# Side-chain edits in a nanobody modeled against an Acinetobacter YrhB domain

The target was a YrhB domain-containing protein from Acinetobacter.

Target sequence: MSITFDVAKSMVEEELTKVSNENGEECIIASIKEYSDKGWAFSYNTKNFLIDKKLAHALAGNIPIFVSKSGDLNYVSVQDSKNQGDYKILYEINN

Starting nanobody, numbered sequentially along the chain: QVQLVESGGGSVQAGGSLRLSCAASGSSISDYLMAWFRQAPGKGREGVAVIGSSTLYADAVKGRFTISQDNAKNTLYLQMNSLKPEDTAMYYCAAIELDDDDDDLYTNFDLDYWGQGTQVTVSS

The predicted pose of the binder on its target:
């Protein structure tokens, strides 16, 4: 049994609320990759950086959030996400 | 995998200049988006400059700092002019791995590799 993309995105948005509170400024999704039957990888950064291009607000070490089709949420590097196999890009904030 | 080593830090009077270098080995820096970050005592790291298909600077350093790279020497540079006490920080070289599908600087700002840093101290 698999969760839907909409559920996965909602889980990430809730997680980003926690990240935003810890960081003291709003964090938003930068990109979303769907890995076939595995899950979704969500890259994120601050709104100040992604929208307003304020480089001083760019997060470092902001490892993507991966939500599996079974509903597990984990922080997984871009390199480790590529080991999941084929993917397609569902969303990019500046495209 | 790329290894990064910063140099060129030191102490300087306000208004002075320094040039930071970041020597890379293990991979070509042309395969990465290269960046400088800095961290002042008791503060988080903040982005200073990024060089890729376009160049981006933090507002606080625009017009004073210049990022550049020499692919033949596999080296990244930060020319720092008109230095101010608030520029005092540990400066880190960083490499952002390019992804064929996420080549926009703003959509894949996930830093994979860091140097150990070089200290810049600016006294009044």
């Amino acid at each position: 049994m698999s969760i839907t993309f909409d559920v996965a995105k909602s889980m990430v948005e809730e997680e980003l609320t926690k990240v935003s509170n810890e960081n003291g400024e709003e964090c938003i999704i930068a990109s979303i990759k769907e890995y076939s039957d595995k899950g979704w990888a969500f890259s994120y950064n601050t709104k100040n950086f992604l929208i307003d291009k304020k480089l001083a607000h760019a997060l470092a070490g902001n490892i993507p959030i991966f939500v599996s089709k079974s509903g597990d949420l984990n922080y997984v590097s871009v390199q480790d996400s590529k080991n999941q196999g084929d993917y397609k890009i569902l969303y990019e904030i500046n495209n | 995998q790329v290894q990064l080593v910063e140099s060129g830090g030191g102490s300087v009077q306000a208004g002075g200049s320094l040039r930071l270098s970041c020597a890379a080995s293990g991979s070509s820096i042309s395969d990465y988006l290269m960046a400088w970050f800095r961290q002042a005592p008791g503060k988080g790291r903040e982005g200073v400059a990024v060089i890729g298909s376009s160049t981006l600077y933090a507002d606080a350093v625009k017009g004073r700092f210049t990022i550049s790279q020499d692919n033949a020497k596999n080296t990244l540079y930060l020319q720092m002019n008109s230095l101010k006490p608030e520029d005092t920080a540990m400066y880190y070289c960083a490499a952002i791995e390019l992804d064929d599908d996420d080549d926009d600087l703003y959509t894949n700002f996930d830093l994979d590799y860091w140097g150990q840093g070089t200290q810049v101290t600016v006294s009044s």

All structures were computed rather than measured, so every effect on binding is a prediction.

## Variant 1

Editing binder tyrosine 106 to phenylalanine and threonine 107 to proline lowered predicted affinity relative to the starting design, the initial reference. In the CDR3 loop, Tyr106 had rested against target Phe49 and Lys53, whereas phenylalanine kept only Lys53. Pro107 left the neighborhood of target Glu92 and grazed Asn45 and Phe49, and binder Asp101 lost its packing against target Tyr87. Either the missing hydroxyl or proline's backbone constraint may have shifted the loop.

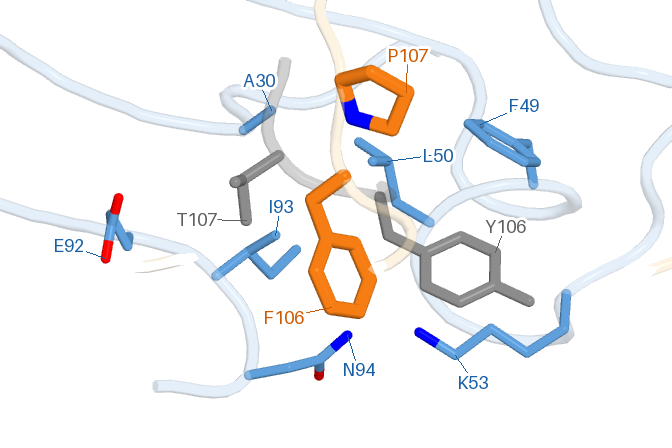
Tyrosine 106 to phenylalanine and threonine 107 to proline near target Phe49, Lys53 and Glu92, with old side chains gray, new ones orange and target residues blue. Here and below, any dashes link polar atoms that lie close in one sampled model; the discussion ignores those that don't recur across predictions.

## Variant 2

With binder leucine 111 edited to valine, modeled affinity held, and the reference stayed. Both CDR3 side chains lay against target Ala60, suggesting that a shorter hydrophobic group sufficed there. Elsewhere, binder Glu97 gained a salt bridge to target Lys82, while binder Asp101 lost its packing with target Tyr87.

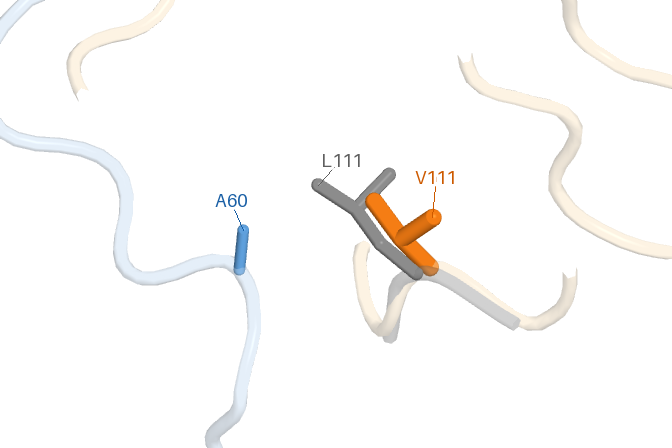
Leucine 111 to valine beside target Ala60.

## Variant 3

Binder aspartate 102 to glutamate and phenylalanine 109 to tryptophan were evaluated together, and the predicted effect was neutral. Glu102 gave up aspartate's salt bridge to target Lys33 but also escaped the like charge of target Glu92. Trp109 added target Leu55 to the Phe49 and Ala58 contacts, yet lost a backbone hydrogen bond to target Asn62. Gains and losses may have canceled, and neither edit was kept.

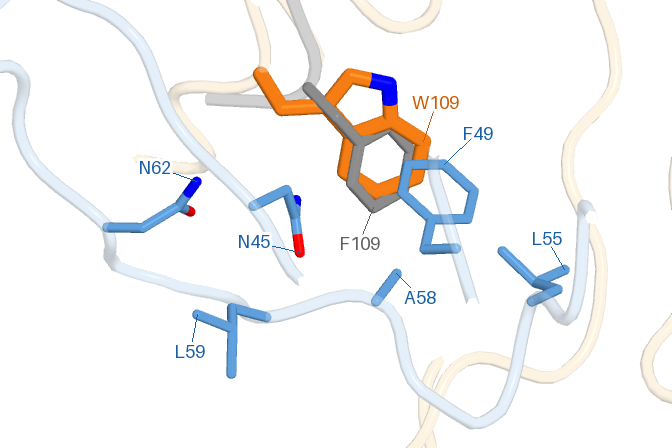
Phenylalanine 109 to tryptophan among target Phe49, Leu55, Ala58 and Asn62.

## Variant 4

The binder isoleucine 96 to asparagine variant was expected to bind more strongly and became the reference. Neither side chain at this CDR3 position contacted the target consistently. Binder Thr107 settled against target Ser31, while binder Asp101 and Leu111 lost packing. These contacts did not explain the gain, which may have arisen from the loop's shape.

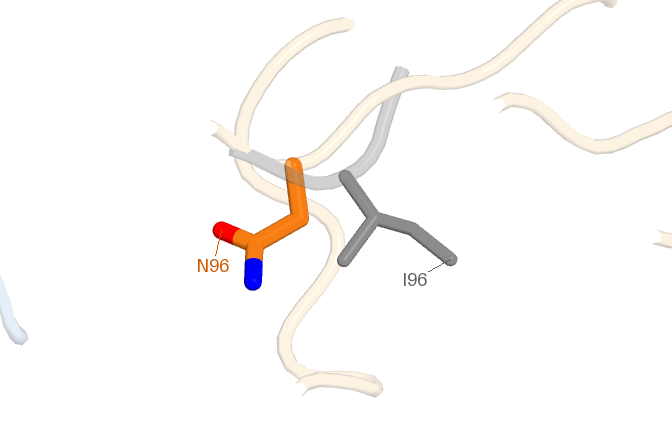
Isoleucine 96 to asparagine, with no target residue close enough to draw.

## Variant 5

For binder tyrosine 57 to isoleucine with alanine 58 to proline, the computed effect on binding was strongly unfavorable, and both were dropped. The original CDR2 residues had only brushed target Leu55 and, for binder Ala58, target Ala56. Ile57 made no lasting contact, while Pro58 leaned on Leu55. Such small changes did not account for the loss, although removing an aromatic ring or introducing proline could have disturbed the local fold.

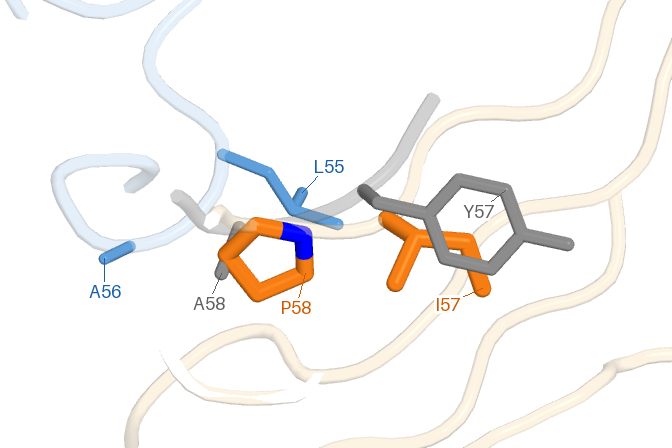
Tyrosine 57 to isoleucine and alanine 58 to proline near target Leu55 and Ala56.

## Variant 6

Binder aspartate 110 to asparagine and aspartate 112 to glutamate pushed predicted binding upward, and this variant became the reference. Asn110 kept the contact with target Val78 and added Pro64. Where Asp112 had only skimmed the surface, Glu112 lay against target Ser77 and Val78 and hydrogen-bonded to the Val78 backbone. Binder framework residues Phe37 and Arg45 also met target Ala58 and Ala60, respectively. Removing a charge beside nonpolar residues and extending the reach at 112 could both have helped.

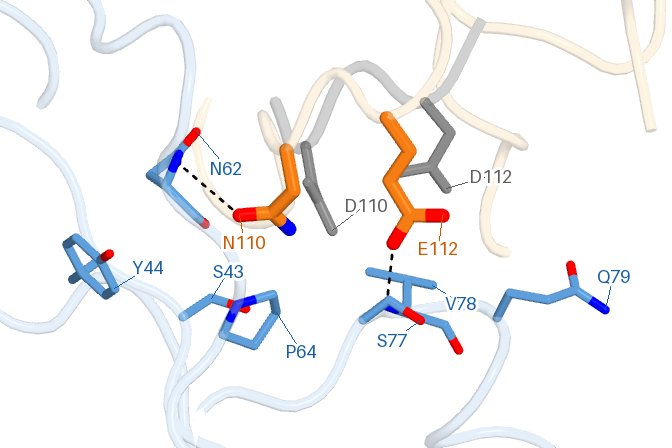
Aspartate 110 to asparagine and aspartate 112 to glutamate near target Pro64, Ser77 and Val78.

## Variant 7

Editing binder aspartate 104 to serine and tyrosine 106 to tryptophan left predicted affinity at the reference level, and neither was adopted. Position 104 stayed peripheral, brushing target Glu92 instead of Asn94. Trp106 added target Leu50 and Asn94 to the Phe49 and Lys53 contacts, but binder Phe37 and Asn110 lost packing. The site apparently accommodated a larger ring without net benefit.

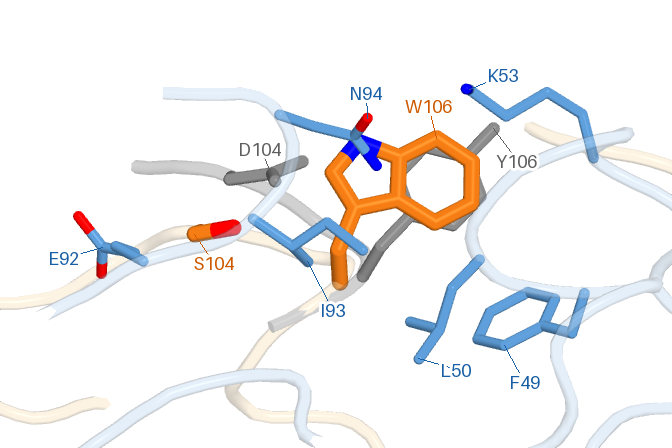
Aspartate 104 to serine and tyrosine 106 to tryptophan near target Phe49, Leu50, Lys53 and Asn94.

## Variant 8

When binder phenylalanine 109 to leucine was combined with asparagine 110 to serine, modeled affinity was unchanged, as was the reference. Leu109 lost target Ala58 but kept Phe49, and its backbone bonded to target Asn45 as well as Asn62. Ser110 exchanged packing against target Pro64 and Val78 for a hydrogen bond to the Asn62 backbone. The new polar contacts may have compensated for smaller side chains.

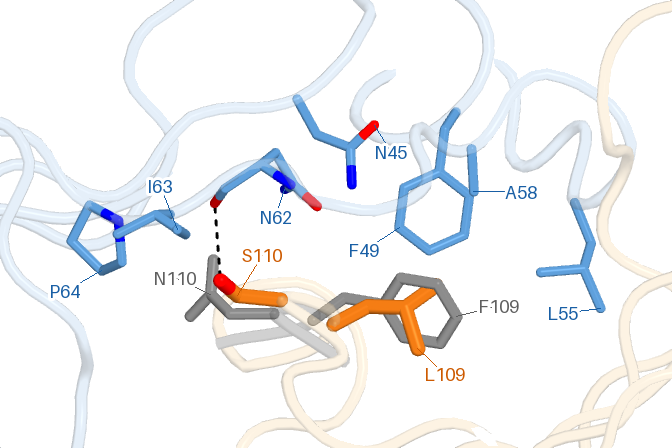
Phenylalanine 109 to leucine and asparagine 110 to serine near target Asn45, Phe49, Asn62 and Pro64.

## Variant 9

Binder glutamate 97 to arginine and phenylalanine 109 to proline were judged, as a pair, highly unfavorable for predicted binding and were discarded. Reversing the charge at 97 removed a salt bridge to target Lys82, which binder Asp99 took up. Pro109 abandoned target Phe49 and Ala58 for Ala30, Ser43, Tyr44 and Asn45. It also lost the backbone hydrogen bond to target Asn62, consistent with proline's lack of an amide hydrogen. Binder Asp59 lost its salt bridge to target Lys54, suggesting a wider disturbance.

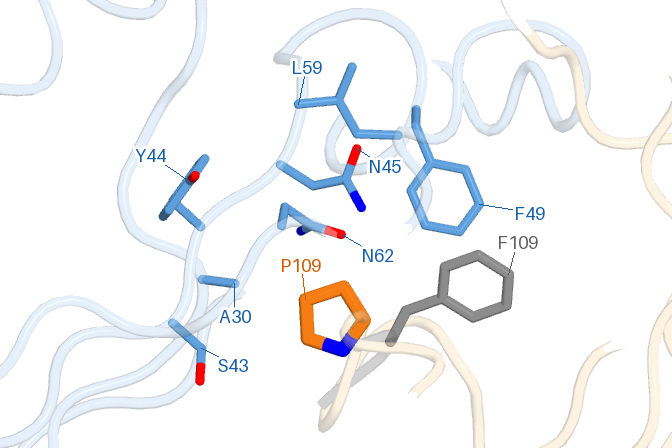
Phenylalanine 109 to proline near target Ser43, Asn45, Phe49 and Asn62.

## Variant 10

The binder threonine 107 to arginine variant was expected to bind on par with the reference and was not retained. Threonine had only grazed the target, whereas arginine lay along target Glu92 and Ile93, forming a salt bridge to the former and a hydrogen bond to the latter's backbone. The cost of ordering and desolvating a long, charged side chain may have offset these contacts.

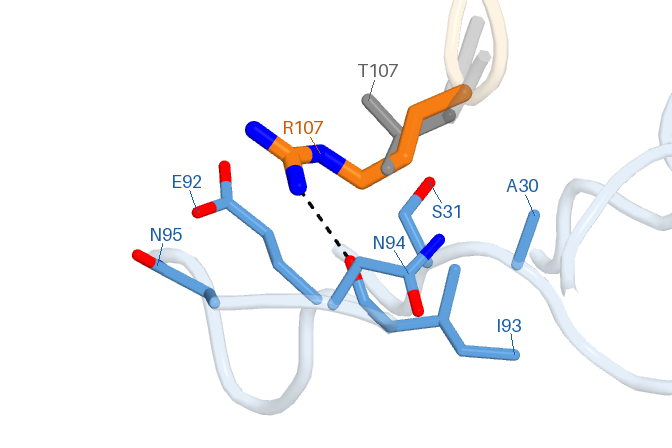
Threonine 107 to arginine beside target Glu92 and Ile93.

## Variant 11

For binder aspartate 101 to leucine with aspartate 102 to leucine, the computed effect on binding was favorable, making this the reference. Asp101 had made only glancing contact with target Tyr87 and Ile89, and Asp102 had sat near the like-charged target Glu92. Leu101 packed against Tyr87 and Ile89, and Leu102 against target Ser31, Ile89 and Glu92. Binder Thr107 and Tyr113 gained hydrogen bonds to target Glu92 and Gln79, respectively. The leucines probably suited this partly hydrophobic patch better than carboxylates, although their contributions were not separated.

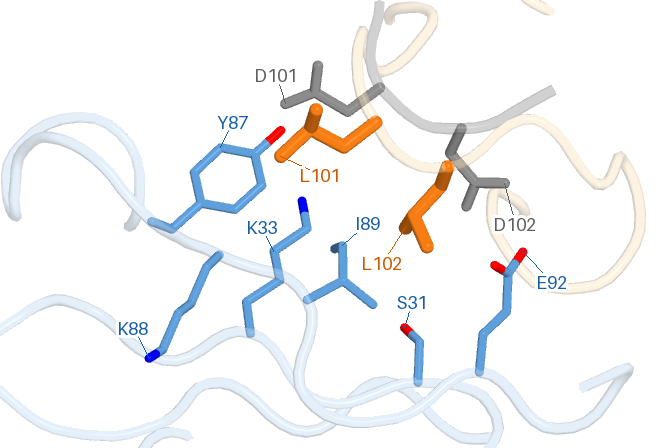
Aspartate 101 to leucine and aspartate 102 to leucine against target Ser31, Tyr87, Ile89 and Glu92.

## Variant 12

Binder leucine 102 to aspartate and glutamate 112 to threonine moved predicted binding downward, so the reference stood. Asp102 still touched target Ile89 but returned a negative charge to the vicinity of target Glu92, and binder Leu101 lost Ile89. Thr112, probably too short, lost glutamate's packing against target Ser77 and Val78 and its hydrogen bonds to the Val78 and Gln79 backbone. Either edit could have caused the decline.

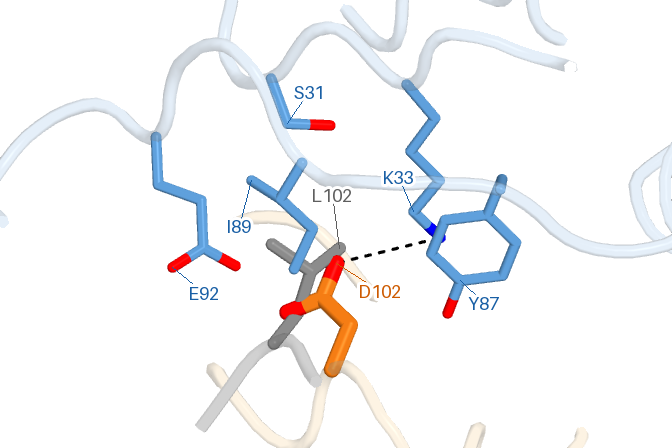
Leucine 102 to aspartate near target Ser31, Ile89 and Glu92.

## Variant 13

Editing binder threonine 107 to tyrosine and glutamate 112 to threonine sharply reduced predicted affinity, and both were rejected. Tyr107 stayed against target Glu92 but traded threonine's hydrogen bond to it for one to the target Ile93 backbone. Thr112 again made no stable contact, and binder Leu101 and Leu102 each lost some packing. The ring may have displaced the loop while the hold at 112 was missing.

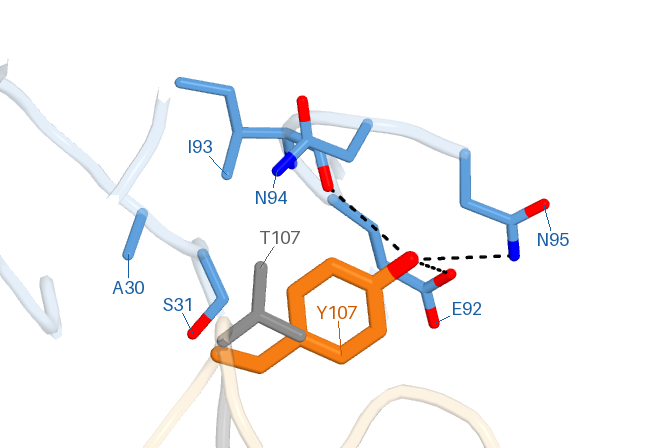
Threonine 107 to tyrosine near target Glu92 and Ile93.

## Variant 14

With binder phenylalanine 109 edited to tryptophan and asparagine 110 to phenylalanine, modeled affinity fell, and the reference was kept. Trp109 preserved the existing contacts, adding target Leu55 and a hydrogen bond to the target Leu59 backbone. Phe110 touched only target Pro64, forfeiting asparagine's Val78 contact and its hydrogen bonds to target Ser43 and the Asn62 backbone. Since Trp109 had been tolerated in variant 3, the bulky, nonpolar residue at 110 was the likelier cause.

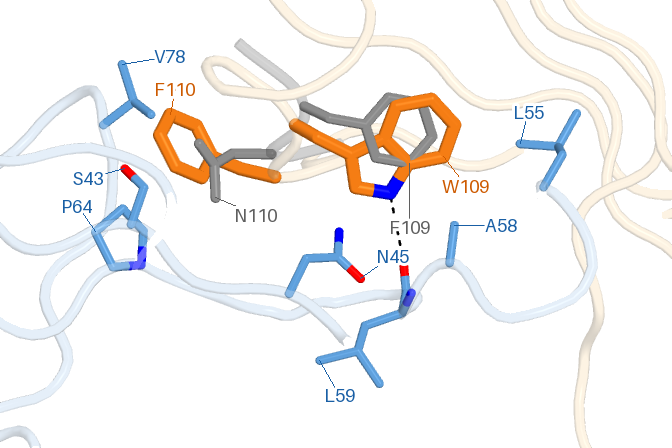
Phenylalanine 109 to tryptophan and asparagine 110 to phenylalanine near target Ser43, Leu55, Leu59 and Pro64.

## Variant 15

Binder threonine 107 to tryptophan was evaluated alone, and its predicted effect was severely unfavorable, leaving the reference in place. Threonine's hydrogen bond to target Glu92 and packing against Glu92 and Ile93 disappeared, with no consistent contact replacing them. Binder Tyr106 also lost target Phe49. Because flexible arginine had been tolerated here, rigid bulk seemed a likelier problem than length.

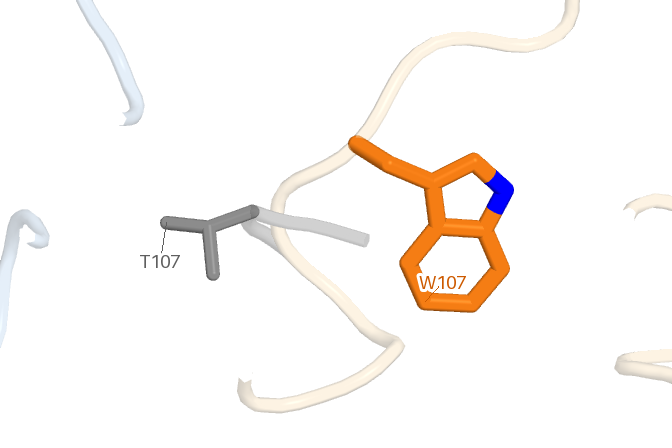
Threonine 107 to tryptophan, with the old binder laid onto the new pose and no target residue close enough to draw.

## Variant 16

The binder aspartate 103 to serine variant was expected to bind about as well as the reference and was not carried forward. Serine replaced a like-charge approach to target Glu92 with side-chain and backbone hydrogen bonds to it. Binder Leu102 lost its contact with target Ser31, however, which may have canceled the benefit.

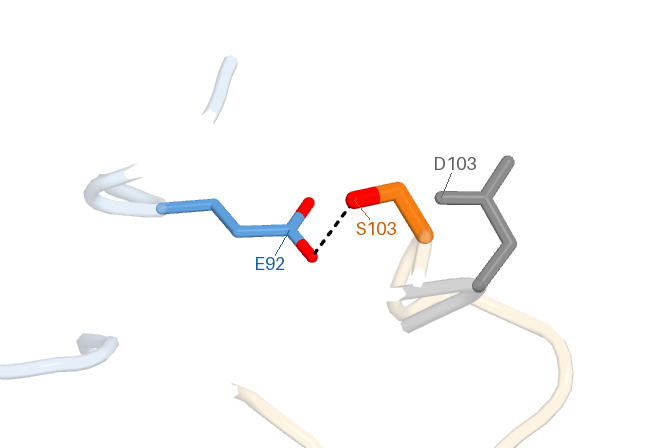
Aspartate 103 to serine beside target Glu92.

## Variant 17

For binder leucine 102 to lysine with aspartate 103 to proline, the computed effect on binding was unfavorable, and neither was kept. Lys102 lost leucine's packing against target Ser31, Ile89 and Glu92 and formed no salt bridge. Pro103 removed a charge near Glu92 but made no lasting contact. Lost hydrophobic packing or a constrained backbone may have outweighed the reduced repulsion.

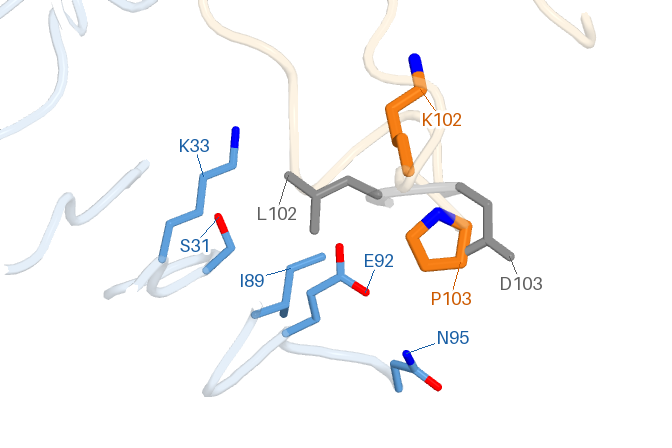
Leucine 102 to lysine and aspartate 103 to proline near target Ser31, Lys33, Ile89 and Glu92.

## Final design and target preferences

Variant 11 was the best overall, with a confidently modeled interface and much stronger predicted binding than the starting design. It carried binder Asn96, Leu101, Leu102, Asn110 and Glu112.

Final sequence: QVQLVESGGGSVQAGGSLRLSCAASGSSISDYLMAWFRQAPGKGREGVAVIGSSTLYADAVKGRFTISQDNAKNTLYLQMNSLKPEDTAMYYCAANELDDLLDDLYTNFNLEYWGQGTQVTVSS

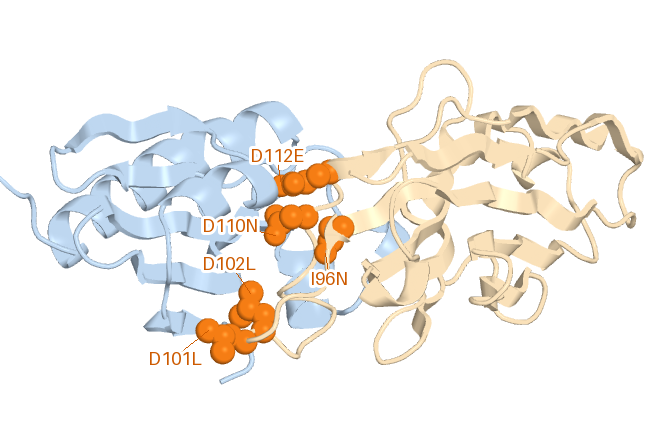
The final complex, with the target pale blue, the binder pale orange and side chains that differ from the start as orange spheres.

The predictions favored a CDR3 with fewer aspartates and with side chains matched to each patch. These were leucines at binder 101 and 102 over target Tyr87 and Ile89, an aromatic at 106 and a sizable hydrophobic residue at 109 against target Phe49, a small neutral polar residue at 110 near target Asn62, and glutamate at 112 reaching the target Val78 backbone. Asparagine at 96 helped without direct contact.

Around these positions, binder Asp59, Glu97 and Asp99 paired with target Lys54, Lys82 and Lys33, respectively. Binder Val50 covered target Leu55, and framework Phe37, Arg45 and Trp114 surrounded target Ala60.

The predictions disfavored tryptophan at binder 107, where threonine or arginine fitted beside target Glu92. On the weaker evidence of paired edits, they also argued against tyrosine at 107, phenylalanine at 110, threonine at 112, trading Leu102 for a charged residue, and proline at 58, 103, 107 or 109.